Mutations in a minibinder against a carboxymuconolactone decarboxylase family protein

The target is a carboxymuconolactone decarboxylase family protein from Bacilli.

Target sequence: MFNDSKNEGSFLIDRLFGNDAEATRILLNGDFADVERYITEFSFGEVYMREGLNLEVREIITLTVLIAIGASKGQLRMHIKSLLKLGLSKKDVAEVIIQTLPNVGFPKVLDAIGVAKTVFSE

Starting binder sequence: DPRYNFRKARRKISMVPYLETEEVLQELVGLAQHRIEKASRRGEATPEEIRELARQLERAAAEWRAKMAQ

Predicted starting complex, target first:
């Protein structure tokens, strides 16, 4: 039971993030290992595995929430890169970020724009 | 959800077009086959529905391979 969702979550994390997920794995080893398990098994093994929304739509929603809460540059970077890996163009990702302006406001969205421009130039 | 494993398998089939390599395809196919087998054992769907789901998985993999051969 746990192994199924762990395997599926791990598969999806590798597909979306590849080596970018390694820093989070290192951060969460030891006393916080259960948090890594929750991310793998629940977030990616259950919620992202639900029918009804395509994977790119789920990643768009995640990026918009991260922008809204003011997530770290590292988190924004990972999710911007994942959208590119899923086949969105740089223009598509820019439109996602711009779409958040009406309800998020400029300070947090400008931070996200900065991260996106760095990712786009790599 | 009385069709939990069935739906999880169907979801994995929908992920096939996003995959980059044969190795990753084979891993996803194994995960989907496991869910199909579990759905069958738990009676989540009729035998015909199980067979059709297995055919859909095989078709998706074949289409992916044909695309990559181009």

All structures and binding outcomes described here are computed predictions, not measurements.

1. R35A shortens an arginine in the binder's second helix that lies against target D4 and forms salt bridges with both D4 and E8. Incorporating R35A is predicted to reduce affinity sharply. The variant has no reliable binding pose, probably because alanine offers neither the reach nor the charge to engage these two acids. The starting design remains the current lead.

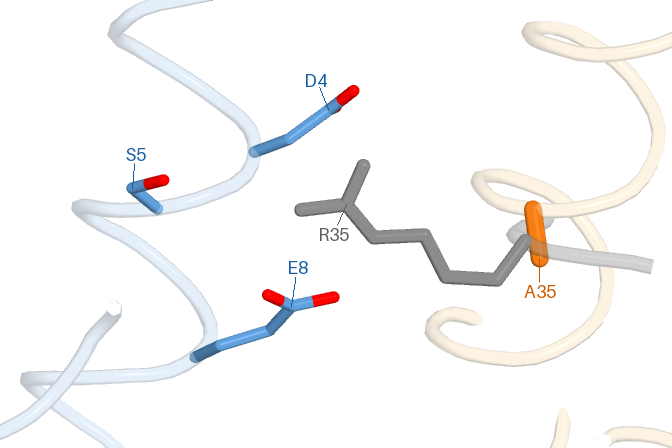
R35A laid onto the lead's pose near target D4, S5 and E8, with the old side chain gray, the new one orange and target residues blue. Only one of the repeated predictions is pictured each time, with dashes for its possible hydrogen bonds; the text goes by what most predictions agree on, which may be fewer bonds.

2. Y18D replaces a tyrosine in the binder's first helix that hydrogen-bonds to target E56 and rests against E56 and L86. Scored against the target, the variant shows a large loss in predicted affinity and is set aside. The model cannot place it with confidence. Aspartate gives up the ring's packing surface and brings negative charge toward a glutamate, and both changes plausibly contribute.

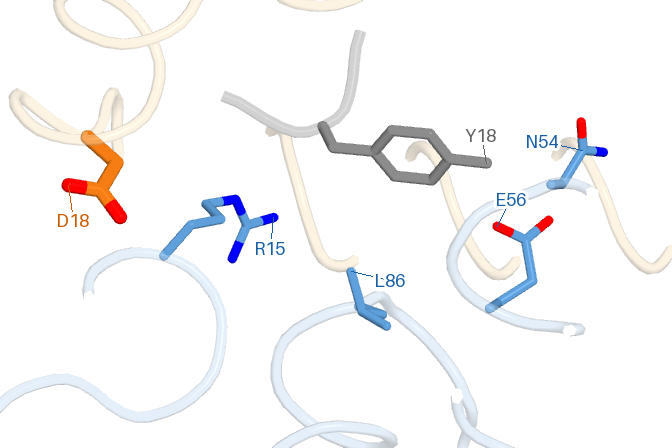
Y18D laid onto the lead's pose, with target R15, N54, E56 and L86.

3. R11A trims a first-helix arginine that hydrogen-bonds to the backbone of target Y48, touches target M49 and sits close to target R58. The predicted affinity class for R11A is greatly improved. The alanine fits against target E51, binder R7 gains a salt bridge to E51, and binder K12 reaches target M49, although binder M15 loses touch with target F11. Relief of crowding and of repulsion from R58 appears to outweigh the lost hydrogen bond. This variant becomes the current lead.

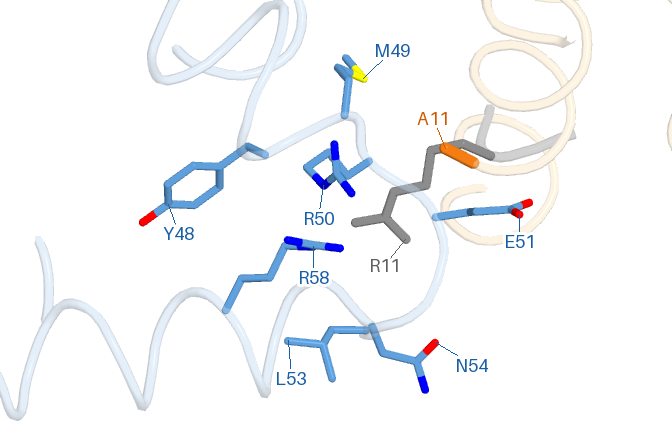
R11A with target Y48, M49, R50, E51 and R58.

4. L19V and L31R alter two binder leucines together. L19, in the loop after the first helix, only grazes target F11, while L31, in the second helix, lies against target E8 and F11. Incorporating the pair is expected to reduce affinity severely, and neither is kept. No dependable pose emerges. A charged group may be a poor neighbor for the F11 ring, but the shortened loop residue could also be responsible.

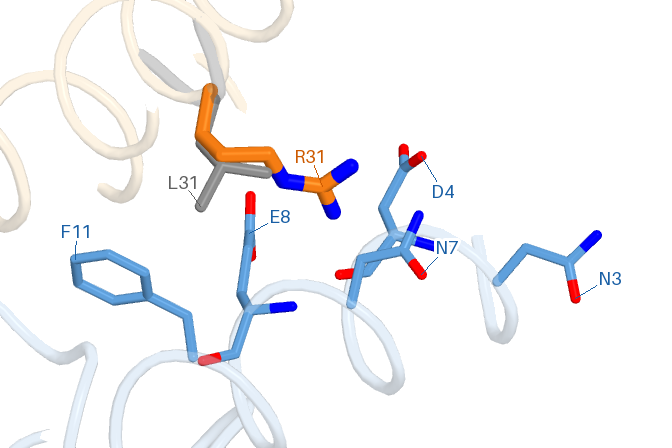
L31R laid onto the lead's pose, with target D4, N7, E8 and F11.

5. V24E puts an acid in the binder's second helix, where valine touches target F11 and R15. The variant, scored against the target, gives a gain in predicted affinity. Glutamate keeps the F11 contact and forms a salt bridge with R15, which also picks up contacts from binder Y18 and E20. The site seems to suit a side chain with a nonpolar stem for the ring and a negative tip for the arginine. V24E joins R11A in the current lead.

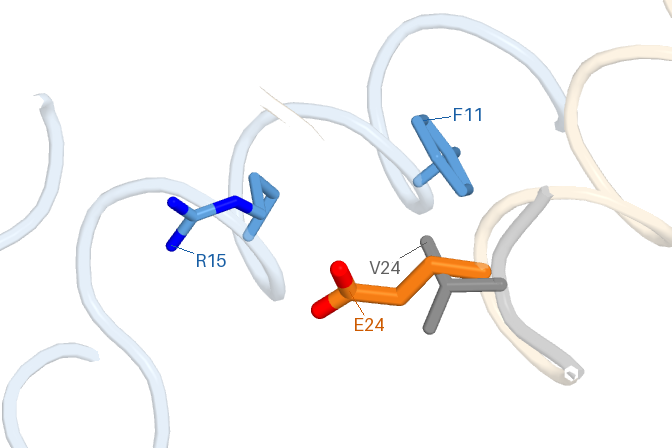
V24E with target F11 and R15.

6. L31F enlarges the binder leucine that meets target E8 and F11. The predicted affinity class for L31F is essentially unaltered. Phenylalanine retains both contacts and extends to target M1 and N7, so there seems to be room for a ring, but the extra surface brings no clear benefit. The current lead stays as it is.

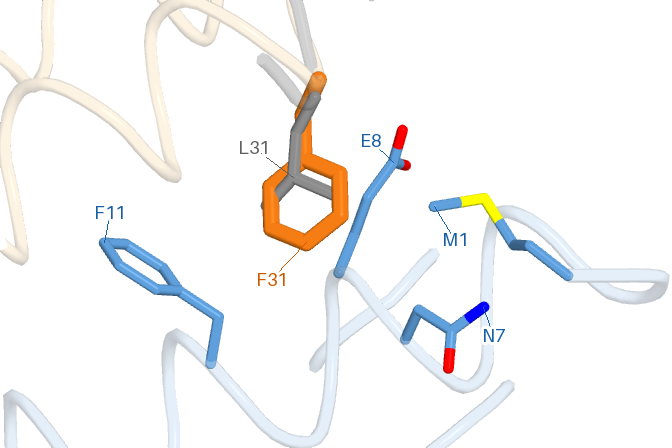
L31F with target M1, N7, E8 and F11.

7. L28V shortens another second-helix leucine that rests on target F11. Incorporating L28V is predicted to reduce affinity, and it is dropped. Valine still touches F11, but the interface shifts: binder M15 and Y18 gain contacts with target F11 and N54, respectively, while binder R10 and K12 lose packing against target E51 and M49. The shorter, β-branched side chain may fit the ring less well, and it is also less favorable in a helix.

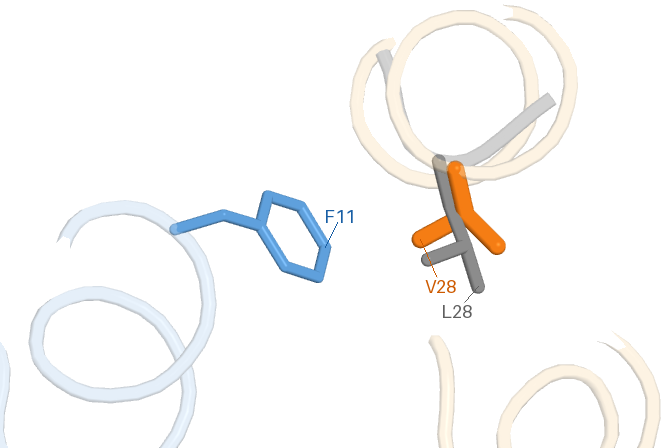
L28V with target F11.

8. E27S and L31V reduce two second-helix side chains at once. Both original residues touch target F11, and L31 also meets target E8. Against the target, this variant shows a steep loss in computed affinity and is not retained. Its position on the target is uncertain. Removing so much surface from around F11 is a likely cause, though the two mutations cannot be judged separately.

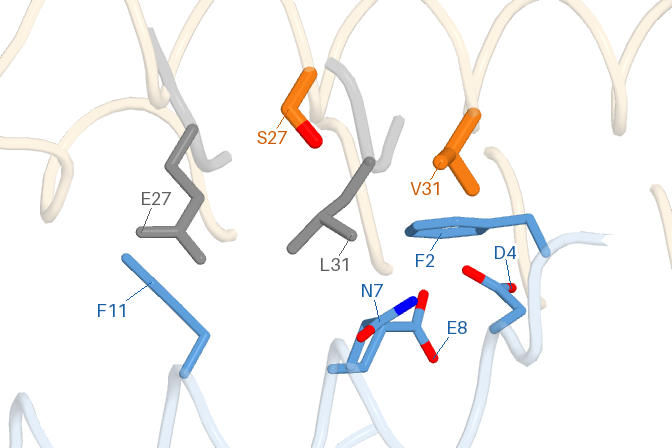
E27S and L31V with target D4, N7, E8 and F11.

9. E24R reverses the charge of the binder glutamate that touches target F11 and pairs with target R15. The predicted affinity class for E24R is severely compromised, so glutamate stays. The model finds no convincing pose. Valine, glutamate and arginine at this position together suggest that charge is decisive beside R15: negative is preferred, neutral is workable and positive is repelled.

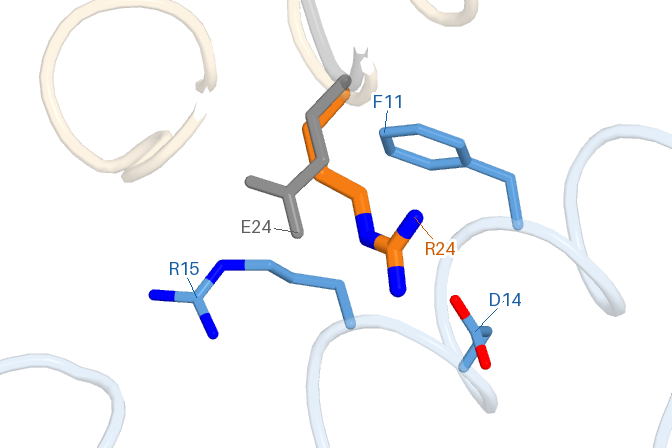
E24R laid onto the lead's pose, with target F11, D14 and R15.

10. R35M substitutes a long, uncharged side chain for the binder arginine that bridges target D4 and E8. Incorporating R35M is expected to reduce affinity greatly, and the current lead is unchanged. As with alanine, no trustworthy pose results. Since methionine preserves much of arginine's length, the charged, hydrogen-bonding tip is probably what this acidic patch requires.

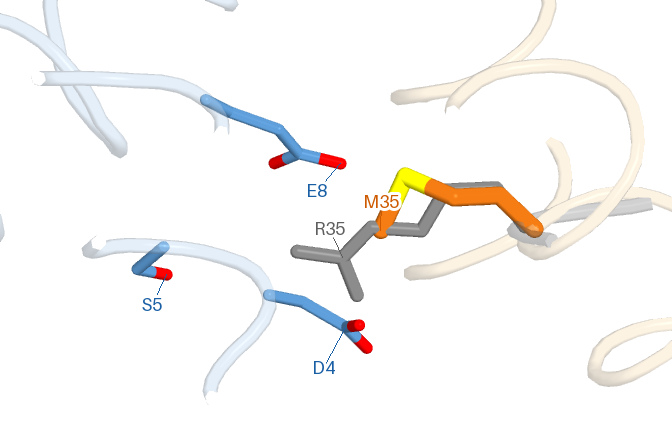
R35M laid onto the lead's pose, with target D4, S5 and E8.

11. R10F and L19I change a first-helix arginine that packs and forms a salt bridge with target E51, and the loop leucine that now rests on target F11. Scored against the target, the variant shows a loss in predicted affinity and is discarded. Phenylalanine touches E51 but cannot pair with its charge, and isoleucine only brushes target F11 and R15. Binder E24 also loses its contacts with F11 and R15. Either mutation, or both, could account for the decline.

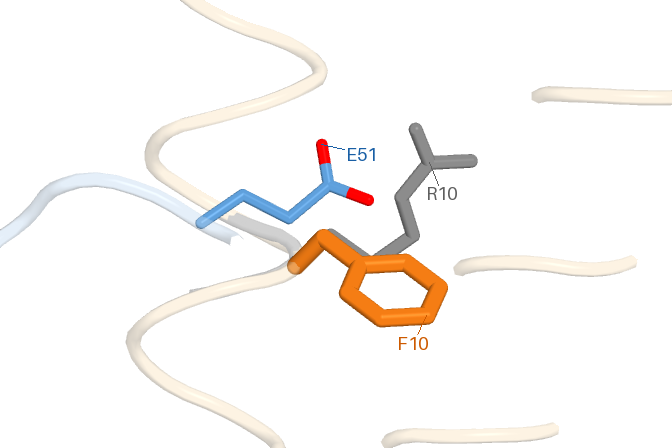
R10F with target E51.

12. Y18K replaces the binder tyrosine whose side chain lies against target L55, E56 and L86 and whose backbone hydrogen-bonds to target R15. The predicted affinity class for Y18K is compromised, and tyrosine is retained. Lysine keeps the backbone bond and makes a salt bridge with E56, but the packing against the leucines disappears. A complementary charge apparently cannot replace the ring's broad contact, although it does less harm here than aspartate did in the starting design.

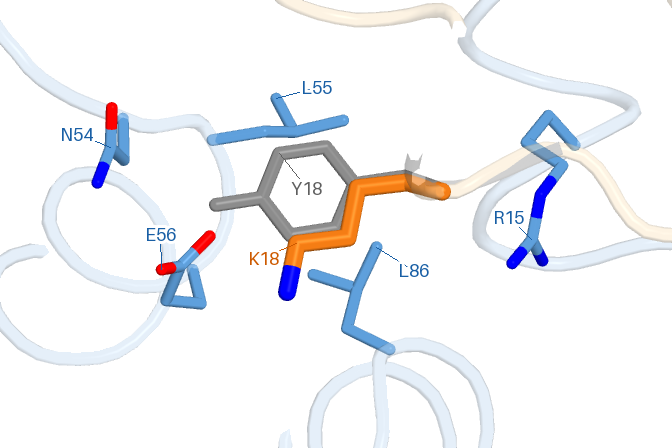
Y18K with target R15, N54, L55, E56 and L86.

13. A11M and E27M introduce methionines at the binder alanine touching target E51 and the binder glutamate touching target F11. Incorporating both is predicted to reduce affinity drastically, so neither is carried forward. The variant lacks a well-defined pose. Renewed crowding at position 11 would agree with the benefit of trimming its arginine, but a contribution from E27M cannot be excluded.

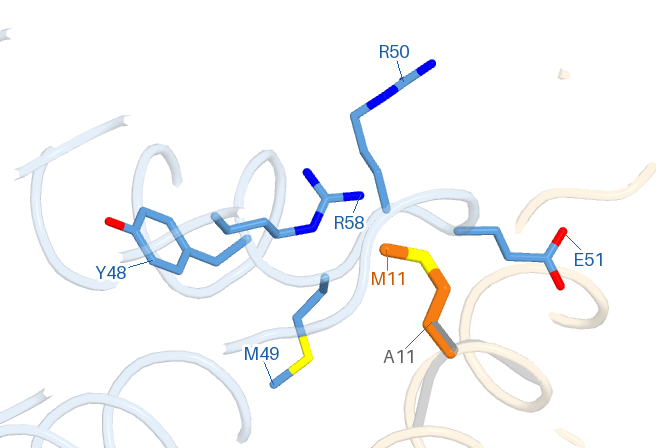
A11M laid onto the lead's pose, with target Y48, M49, R50, E51 and R58.

14. K12M is combined with L31F. Binder K12, in the first helix, lies against target E8 and M49 and forms a salt bridge with E8, while binder L31 touches target E8 and F11. The variant, scored against the target, yields a gain in predicted affinity. M12 keeps both packing contacts without the salt bridge, F31 meets target N7, E8 and F11, and binder K8 gains a hydrogen bond to target S5. Because L31F alone made little difference to the same lead, the gain likely comes from K12M or from the combination. Methionine may be a better neighbor for target M49, while binder K8 and R35 still pair with E8. Both mutations enter the current lead.

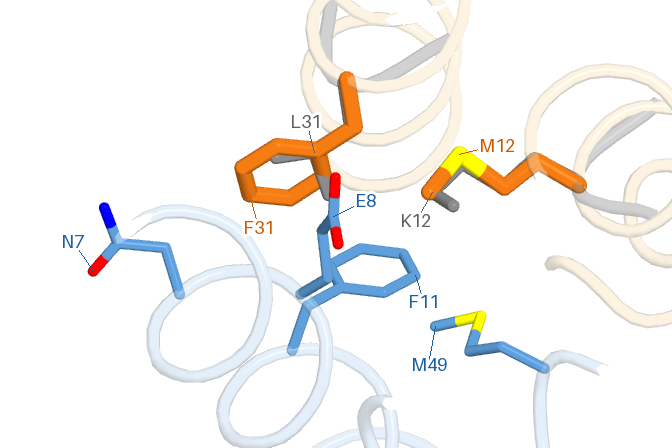
K12M and L31F with target N7, E8, F11 and M49.

15. R7P and R35A remove two binder arginines. R7, in the first helix, packs and pairs with target E51, while R35 touches target D4 and pairs with target E8. The predicted affinity class for the pair is compromised, and both arginines stay. Proline still touches E51, but A35 makes no lasting contact, and binder K8 loses its polar links to target S5, G45 and E46 while gaining packing against E8. The loss fits the earlier results at position 35, and proline may also disturb the helix. The contacts do not explain why it is milder than for R35A alone in the starting design.

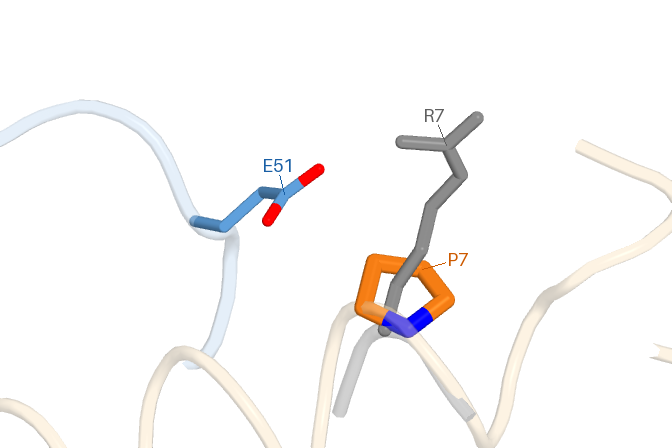
R7P with target E51.

16. R7S and E27L replace the binder arginine paired with target E51 and the binder glutamate resting on target F11. Incorporating the two is not expected to alter affinity appreciably. Serine touches and hydrogen-bonds to E51, leucine keeps the F11 contact, and binder A11 gains contact with target M49. Neither original charge seems essential, although opposing effects could be cancelling. The current lead is retained.

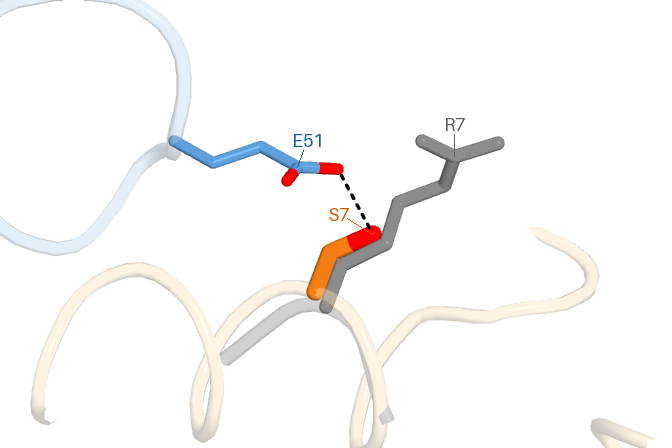
R7S with target E51.

17. E52S changes a glutamate in the binder's third helix that has no persistent contact with the target. Scored against the target, the variant shows no real change in predicted affinity and is not adopted. Serine makes no stable contact either, consistent with a position outside the interface.

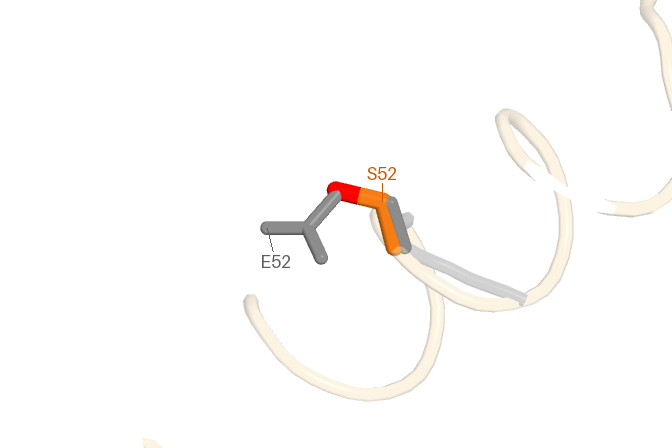
E52S, with no target residue near enough to be drawn.

18. Y18I and E20Q alter neighboring sites. Binder Y18 contacts target L55, E56 and L86, hydrogen-bonding to E56 and, through its backbone, to target R15. Binder E20, in the loop, lies against R15 and forms a salt bridge with it. The predicted affinity class for the pair is compromised, and neither is kept. Isoleucine retains only the backbone bond and the L86 contact. Glutamine touches R15 without a salt bridge, and binder E24 loses its bridge to R15 as well. Reduced packing and lost charge pairing are both plausible causes.

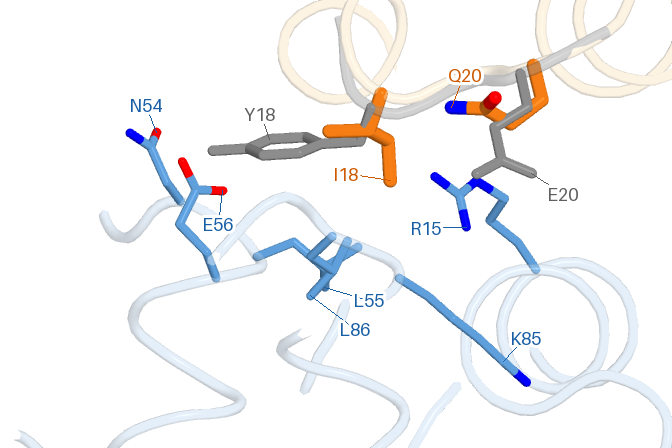
Y18I and E20Q with target R15, L55, E56 and L86.

The best design overall is variant 14, which carries R11A, K12M, V24E and L31F. Its modelled interface is confident, and its predicted affinity is far better than that of the starting design.

Final binder sequence: DPRYNFRKARAMISMVPYLETEEELQELVGFAQHRIEKASRRGEATPEEIRELARQLERAAAEWRAKMAQ

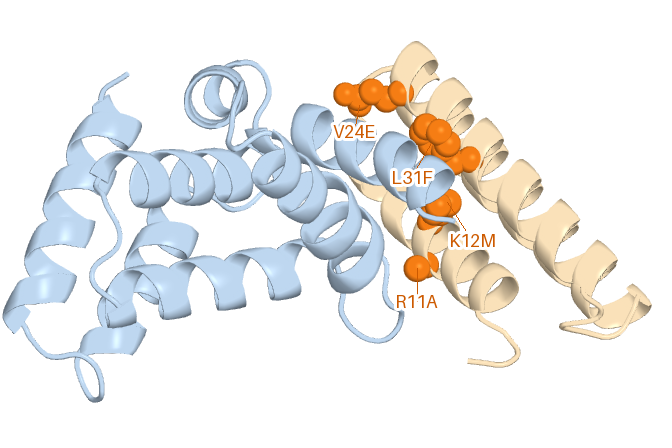
The final complex, with the target pale blue, the binder pale orange and the side chains that differ from the start shown as orange spheres.

For this target, the predictions favor a binder that surrounds target F11 with substantial side chains and matches the charges on either side. At the binder positions around that ring, they favor leucine at 28 and leucine or phenylalanine at 31, with support from L19 and E27. Target R15 is best met by glutamate at binder position 24, accompanied by E20, and the acidic D4 and E8 patch by arginine at 35. Tyrosine is preferred at binder position 18, where it covers target L55 and L86 and hydrogen-bonds to E56. Near target M49 and E51, the predictions favor a small residue at binder position 11 and, alongside F31, methionine at 12. Binder Y4, K8, R10, H34 and K38 supply further polar contacts, but none is tested alone, and positions 7 and 52 appear more permissive. The changes to avoid are positive charge facing target R15 or R58, loss of the arginine at 35, loss of the ring at 18, and shorter side chains around target F11.